The target is large ribosomal subunit protein uL24.

Target sequence: MSKQPRKQRKALYTAPLHKRHNSMSVHLSDDLKEEFNRRSFPVRKGDSVEIVRGDFRGTEGKVEGVDLKNYRVLVDGASSQKQDGSKLYQPIHPSNLVLTEIYLDDERRNQALNRKV

Starting binder sequence: QESLPIQLYRKMQAMLRRLKRIEDRREAERAVEEFLRYIRRLYAGYDVEDAVRRYRRIFRRNIRRLFQ

Here is the predicted structure of the unmutated complex.
């Protein structure tokens, strides 16, 4: 006598592949947690962050870019200078960052930031 | 024109940047109280006391970090 689950469906909900990309969230500093009453927020260019782990620990800088594909953040001050005088950023994982200032020139971002109680 | 919470946030951030440039702890503490009085005066007619209490806590923490 064999026991086979004849009704065992894959409970695979195929979420739409075009679902919005998850924002790359970074923990807020204690100051920002108090200001906005939340623990994290998606980082973007123009924000200020502190690097809290790795070779650049203690560096504070402005976010120069966000690579959503590779889940990496480019931070001013976490770079080296190339031969031609341009900068070579060392990509930093968002878990090694803390937001210290949020760039608020966008009303939609301001509303998203203030939506949580 | 920006909303009041955003205006307050921007002024608070500017004050944090100013605190980093002050070399004397006593001067920093005076500057914080002057800033909070300025906020009350500038936004007279609005209830800003929750923001003032919050900002005082934030500034005190930052002074401890900067001078210890």
């Amino acid at each position: 006598m064999s026991k086979q689950p004849r009704k065992q469906r894959k409970a695979l909900y195929t979420a739409p592949l075009h679902k919005r990309h998850n924002s790359m969230s970074v923990h807020l500093s204690d100051d920002l947690k108090e200001e906005f009453n939340r623990r994290s927020f998606p980082v973007r260019k123009g924000d200020s962050v502190e690097i809290v782990r790795g070779d650049f620990r203690g560096t504070e800088g402005k976010v120069e870019g966000v690579d959503l594909k590779n889940y990496r953040v480019l931070v001013d001050g976490a770079s080296s200078q190339k031969q031609d005088g341009s900068k070579l950023y060392q990509p930093i994982h968002p878990s090694n960052l803390v937001l210290t200032e949020i760039y608020l020139d966008d009303e939609r971002r301001n509303q998203a930031l203030n939506r949580k109680v | 024109q920006e909303s009041l919470p955003i205006q307050l946030y921007r002024k608070m951030q500017a004050m944090l940047r100013r605190l980093k440039r002050i070399e004397d702890r006593r001067e920093a503490e005076r500057a914080v109280e002057e800033f909070l009085r300025y906020i009350r005066r500038l936004y007279a007619g609005y209830d800003v006391e929750d923001a003032v209490r919050r900002y005082r806590r934030i500034f005190r923490r930052n002074i401890r970090r900067l001078f210890q």

All structures and binding effects described here are computed predictions, not experimental measurements.

The first variant changes the binder's glutamine 13 to tyrosine, and predicted affinity falls. Gln13, on helix 1, rests against the target's Glu101, whereas the tyrosine version cannot be placed reliably on the target. The ring may be too bulky or rigid for this spot. The starting design remains the incumbent, the best design so far and the basis for the next variant.

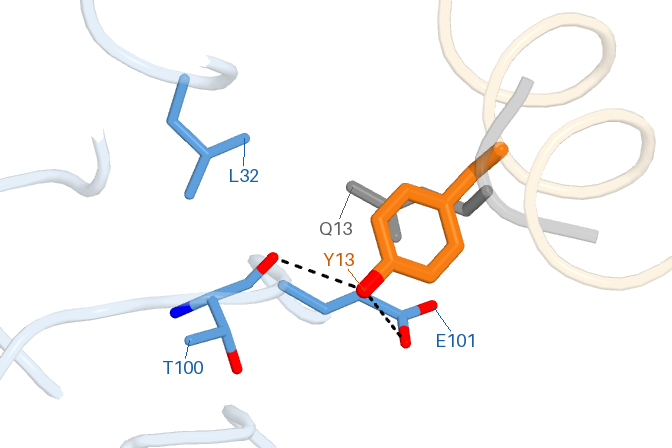
Glutamine 13 to tyrosine, with the old side chain in gray, the new one in orange, and target Leu32, Thr100 and Glu101 in blue. Here and below, any dashes link polar atoms that lie close in one sampled model; a bond that most other predictions lack is treated as absent in the text.

Changing arginine 37 to alanine and tyrosine 55 to histidine is predicted to be advantageous. Position 37, on helix 2, has no steady target contact in either form. On helix 3, His55 packs against and hydrogen-bonds to the target's Glu35, just as tyrosine does, and the binder's Met12 now also meets that glutamate. The smaller ring may let the helices settle better, but neither replacement is tested alone. Both pass into the new incumbent.

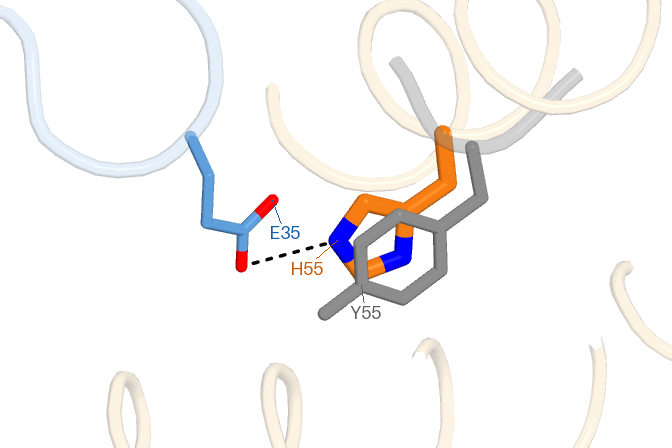
Tyrosine 55 to histidine, beside target Glu35.

Methionine 12 to tryptophan is predicted to diminish binding sharply. Met12, on helix 1, lies against the target's Glu35, which tryptophan only grazes. A flexible chain probably fits here in a way that a broad, rigid ring cannot.

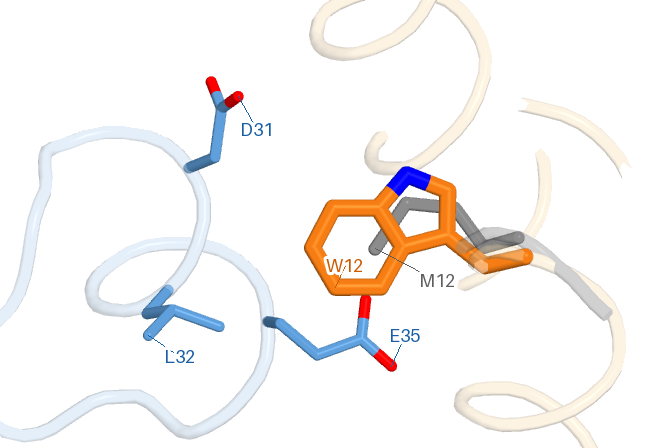
Methionine 12 to tryptophan, with target Asp31, Leu32 and Glu35.

The next variant combines proline 5 to isoleucine, lysine 11 to isoleucine, histidine 55 to tyrosine and asparagine 62 to histidine, and predicted affinity falls steeply. On helix 1, Ile5 gains packing against the target's Phe36, while position 11 stays out of contact. Tyr55 keeps the contacts with target Glu35, but His62, on helix 3, loses asparagine's hydrogen bond to target Asp31.

Although hydrogen bonds appear elsewhere, the binder's Ile6, Met12 and Arg17 lose their respective contacts with target Leu104, Glu35 and Glu101. The losses seem to outweigh the gains.

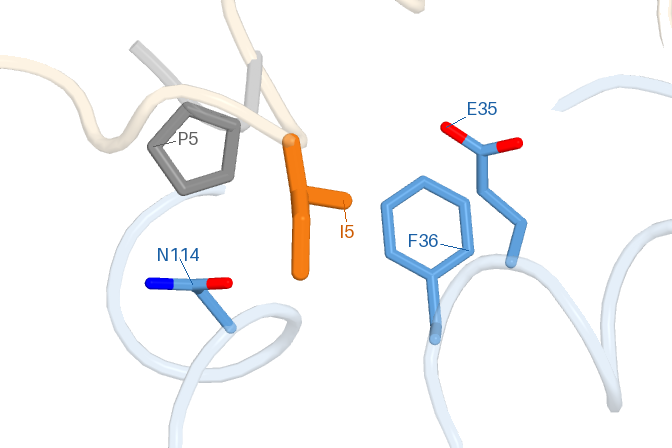
Proline 5 to isoleucine, with target Glu35, Phe36 and Asn114.

Changing the binder's phenylalanine 35 to histidine is predicted to boost binding. Neither side chain at this helix 2 position makes a lasting contact with the target, so the contacts do not explain the gain. The incumbent now carries His35.

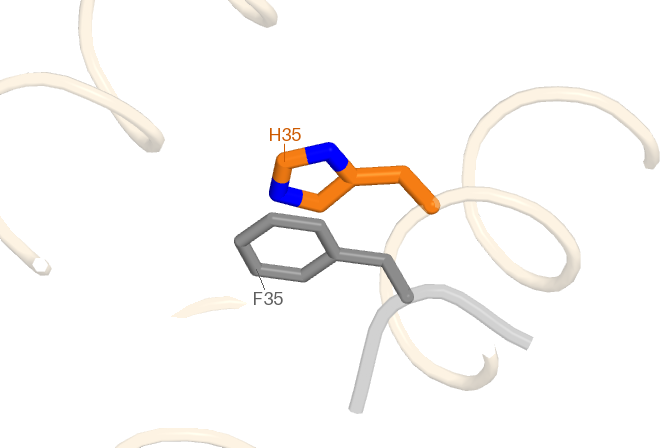
Phenylalanine 35 to histidine, with no target residue near enough to draw.

Histidine 55 to asparagine is predicted to be severely damaging. Histidine both packs against and hydrogen-bonds to the target's Glu35, while asparagine hardly reaches it. Asparagine can also donate hydrogen bonds, which suggests that reach or ring surface matters here as well as polarity.

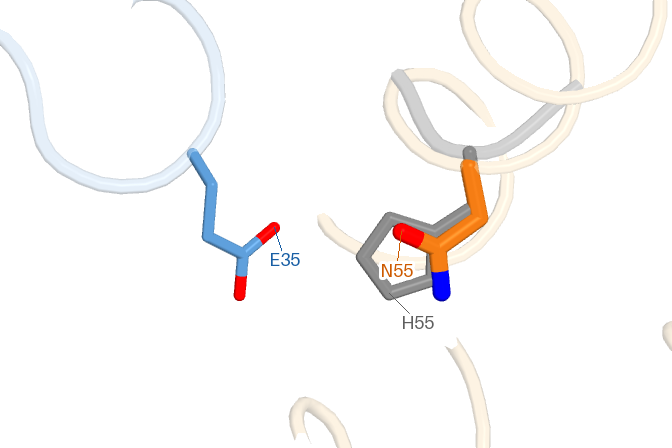
Histidine 55 to asparagine, beside target Glu35.

When arginine 10 to methionine accompanies histidine 55 to asparagine, predicted affinity falls far below the incumbent's. Asn55 again only brushes the target's Glu35, and helix 1 loses the hydrogen bond from Arg10 to the backbone of target Leu104. Because Asn55 alone brings a large predicted loss, the cost of Met10 is unclear.

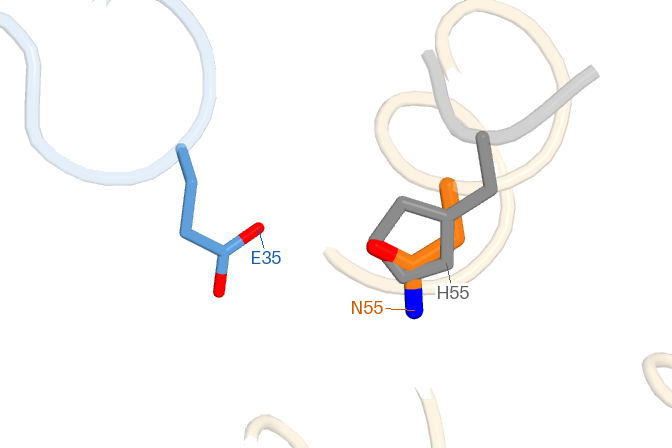
Histidine 55 to asparagine in this variant, with target Glu35.

Together, tyrosine 9 to asparagine, glutamine 13 to glycine, lysine 20 to arginine and asparagine 62 to glutamate are predicted to diminish binding greatly. No dependable bound arrangement emerges, so only the old contacts offer clues. Tyr9, on helix 1, lies against target Glu35, Phe36 and Leu104 and hydrogen-bonds to the backbone of Ile102. Gln13 bonds to the backbone of target Thr100, while Lys20 only skims target Glu60. The smaller residues probably give up packing, glycine may loosen the helix, and Glu62 would face a like charge in target Asp31.

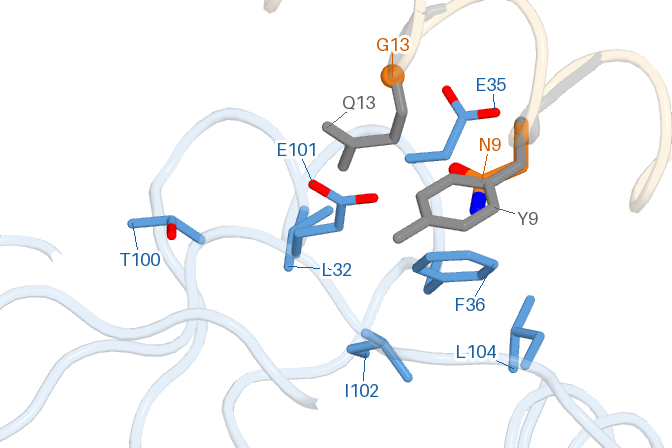
Tyrosine 9 to asparagine and glutamine 13 to glycine, laid onto the earlier design's pose, with target Leu32, Glu35, Phe36, Thr100, Glu101, Ile102 and Leu104.

A variant with tyrosine 9 to arginine, arginine 10 to threonine, arginine 57 to valine and arginine 61 to methionine is predicted to be highly damaging, and its placement is uncertain. On the incumbent's helix 3, Arg57 forms a salt bridge with target Glu34, and Arg61 with target Asp31 and Glu34. The replacements remove positive charge from this acidic patch and put it beside the target's hydrophobic Phe36 and Leu104, plausibly a mismatch in both places.

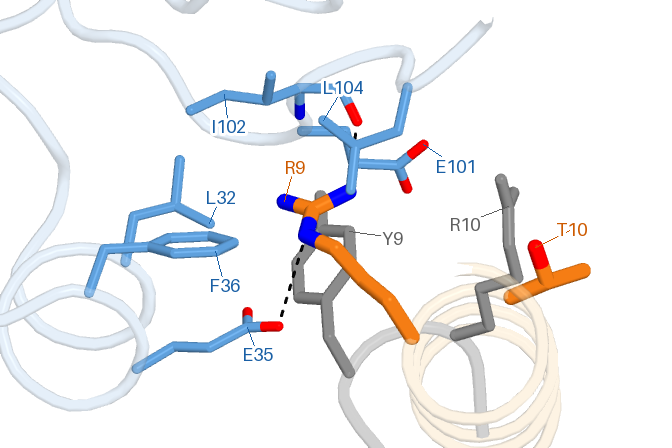
Tyrosine 9 to arginine and arginine 10 to threonine, with target Leu32, Glu35, Phe36, Glu101, Ile102 and Leu104.

With methionine 12 to aspartate, glutamine 13 to methionine, arginine 17 to isoleucine and arginine 61 to leucine, predicted affinity falls a long way. The complex cannot be modelled with confidence. Hydrophobic residues cannot keep the salt bridge from Arg17, on helix 1, to target Glu101, or those made by Arg61, and Asp12 could repel target Glu35. The effect of Met13 cannot be separated from the rest.

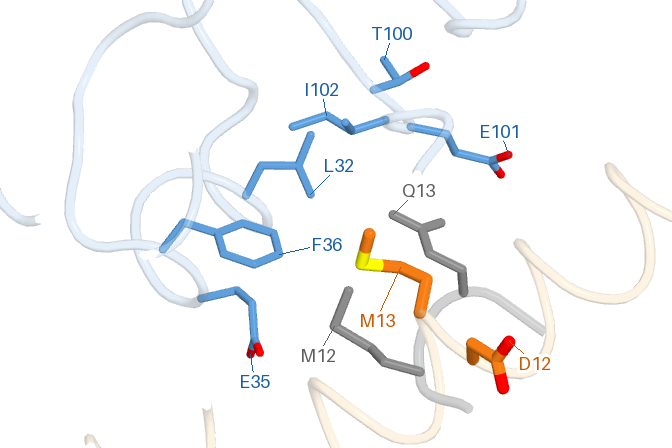
Glutamine 13 to methionine and methionine 12 to aspartate, with target Leu32, Glu35, Phe36, Thr100, Glu101 and Ile102.

Combining glutamine 13 to glutamate, leucine 16 to asparagine, histidine 55 to lysine and arginine 61 to aspartate is predicted to diminish binding drastically, leaving no trustworthy pose. Leu16, on helix 1, has only a glancing contact with target Asp31 to lose. Repulsion is a likelier cause, since Glu13 would face target Glu101 and Asp61 would face target Asp31 and Glu34. Losing the His55 ring may add to the cost.

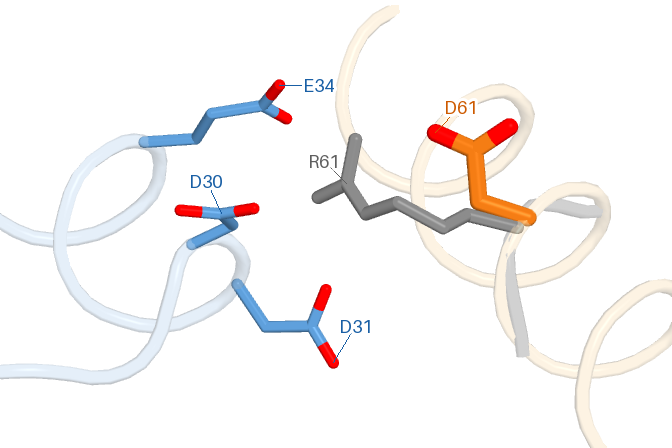
Arginine 61 to aspartate, laid onto the earlier design's pose, with target Asp30, Asp31 and Glu34.

With isoleucine 6 to valine, tyrosine 9 to leucine, glutamine 13 to methionine and tyrosine 38 to glutamate, predicted affinity rises. On helix 1, Val6 keeps isoleucine's packing against target Leu104 and Asn110. Leu9 gives up tyrosine's hydrogen bond and its contact with target Glu35, but nestles against target Phe36, Ile102 and Leu104. Met13 loses the bond to target Thr100, stays against Glu101, and extends to Ile102 and Leu104. Position 38, on helix 2, remains off the interface.

Elsewhere, the binder's Ser3 gains a hydrogen bond to target Asn114, Arg17 adds packing against target Glu101, and Arg65 forms a salt bridge with target Asp30. Hydrophobic packing may more than repay the lost hydrogen bonds, though no single replacement can take the credit. All four enter the incumbent.

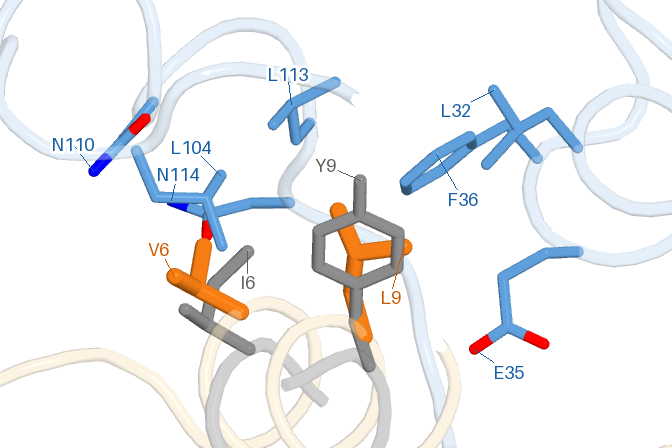
Tyrosine 9 to leucine and isoleucine 6 to valine, with target Leu32, Glu35, Phe36, Leu104, Asn110, Leu113 and Asn114.

Pairing lysine 20 to alanine with arginine 54 to lysine is predicted to be very damaging, and no clear binding mode remains. Alanine removes the salt bridge from Lys20, on helix 1, to target Glu60. Arg54, on helix 3, lies along target Glu34 and Glu35 and pairs with the latter's charge, despite the nearby target Arg115. Lysine keeps the charge but may be a poor substitute for arginine's flat guanidinium group. Either replacement could be responsible.

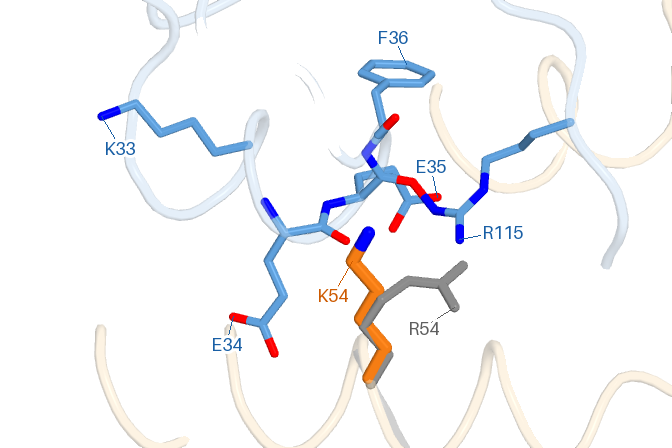
Arginine 54 to lysine, laid onto the earlier design's pose, with target Lys33, Glu34, Glu35, Phe36 and Arg115.

Methionine 13 to arginine with isoleucine 58 to asparagine makes predicted affinity fall sharply. The variant has no reliable placement. Arginine would bring a charge to where Met13 covers target Ile102 and Leu104, and asparagine probably cannot reproduce the packing of Ile58, on helix 3, against target Asp31 and Glu34.

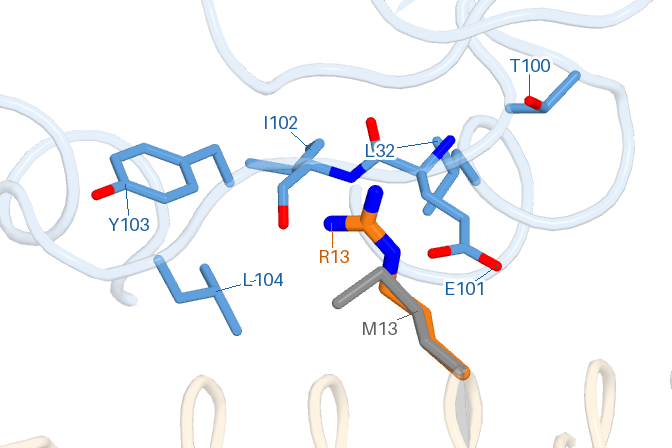
Methionine 13 to arginine, laid onto the earlier design's pose, with target Leu32, Thr100, Glu101, Ile102, Tyr103 and Leu104.

Serine 3 to asparagine, arginine 10 to tyrosine, valine 48 to glutamine and arginine 61 to tyrosine are together predicted to diminish binding severely, with the pose left in doubt. Of the incumbent's two loop residues involved, Ser3 bonds to target Asn114 and Val48 has no steady partner. Arg10 leans on target Leu104, and Arg61 now bridges to target Asp30, Asp31 and Glu34. Losing that charge pairing is a plausible contributor.

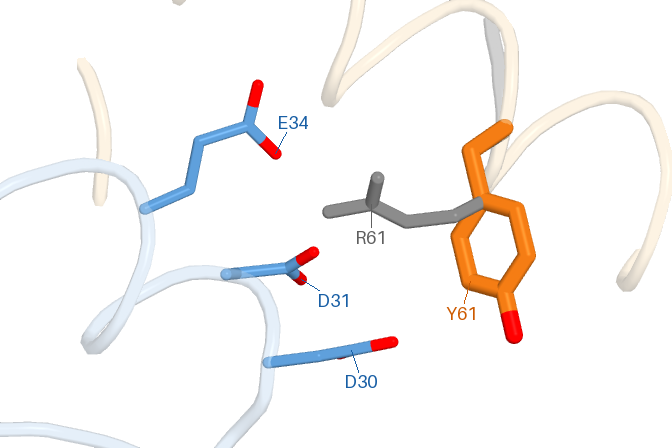
Arginine 61 to tyrosine, laid onto the earlier design's pose, with target Asp30, Asp31 and Glu34.

Histidine 55 to aspartate is predicted to be strongly damaging. This replacement alone leaves no convincing model of the complex. Aspartate lacks both the ring and the hydrogen-bond donor that histidine offers the target's Glu35, and its negative charge probably repels that residue.

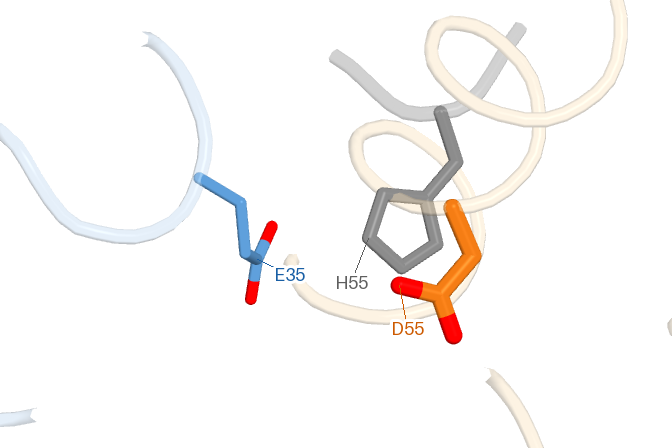
Histidine 55 to aspartate, beside target Glu35.

With leucine 9 to isoleucine, aspartate 47 to isoleucine, arginine 54 to glutamate and arginine 61 to lysine, predicted affinity falls heavily and the binder's position becomes uncertain. Asp47 sits in a loop without lasting target contact. Glu54 would turn a salt bridge with target Glu35 into repulsion. Ile9 branches closer to the backbone than leucine and may fit less well against target Phe36, while Lys61 may span the acidic patch less well than arginine.

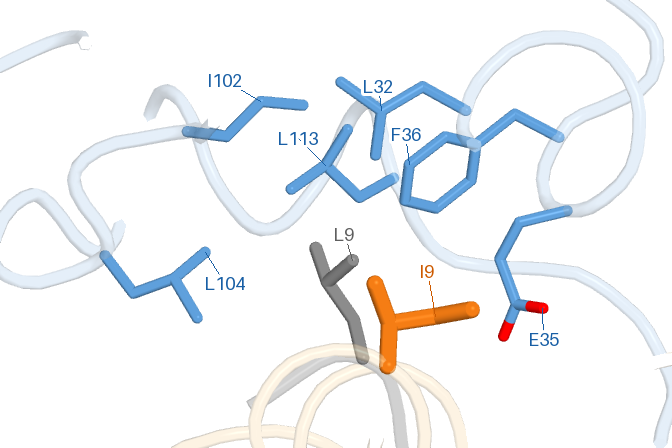
Leucine 9 to isoleucine, laid onto the earlier design's pose, with target Leu32, Glu35, Phe36, Ile102, Leu104 and Leu113.

The best design overall is the incumbent carrying Val6, Leu9, Met13, His35, Ala37, Glu38 and His55. It is predicted to bind far better than the starting design, and its interface is modelled with confidence.

Final binder sequence: QESLPVQLLRKMMAMLRRLKRIEDRREAERAVEEHLAEIRRLYAGYDVEDAVRRHRRIFRRNIRRLFQ

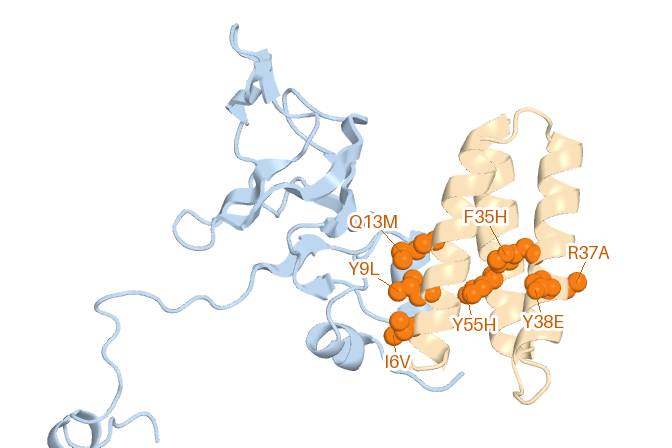
The whole final complex, with the target in pale blue, the binder in pale orange, and side chains that differ from the start as orange spheres.

The predictions favor a binder that meets this target with helices 1 and 3. On helix 1, they favor modestly sized hydrophobic residues, Val6, Leu9 and Met13, over the target's Phe36, Ile102 and Leu104 patch, and a flexible Met12 against target Glu35. Arg17 and Lys20 supply positive charge for target Glu101 and Glu60.

On helix 3, they favor arginines at 54, 57, 61 and 65 facing the target's acidic Asp30, Asp31, Glu34 and Glu35, supported by packing from Ile58 and a hydrogen bond from Asn62. Position 55 does best with a ring that can hydrogen-bond to target Glu35, histidine in the best design.

Single replacements argue against tryptophan at binder position 12, tyrosine at 13, and asparagine or aspartate at 55. Less directly, the combined variants argue against putting acidic residues opposite the target's carboxylates, removing the basic residues that pair with them, or placing charge at binder positions 9 and 13.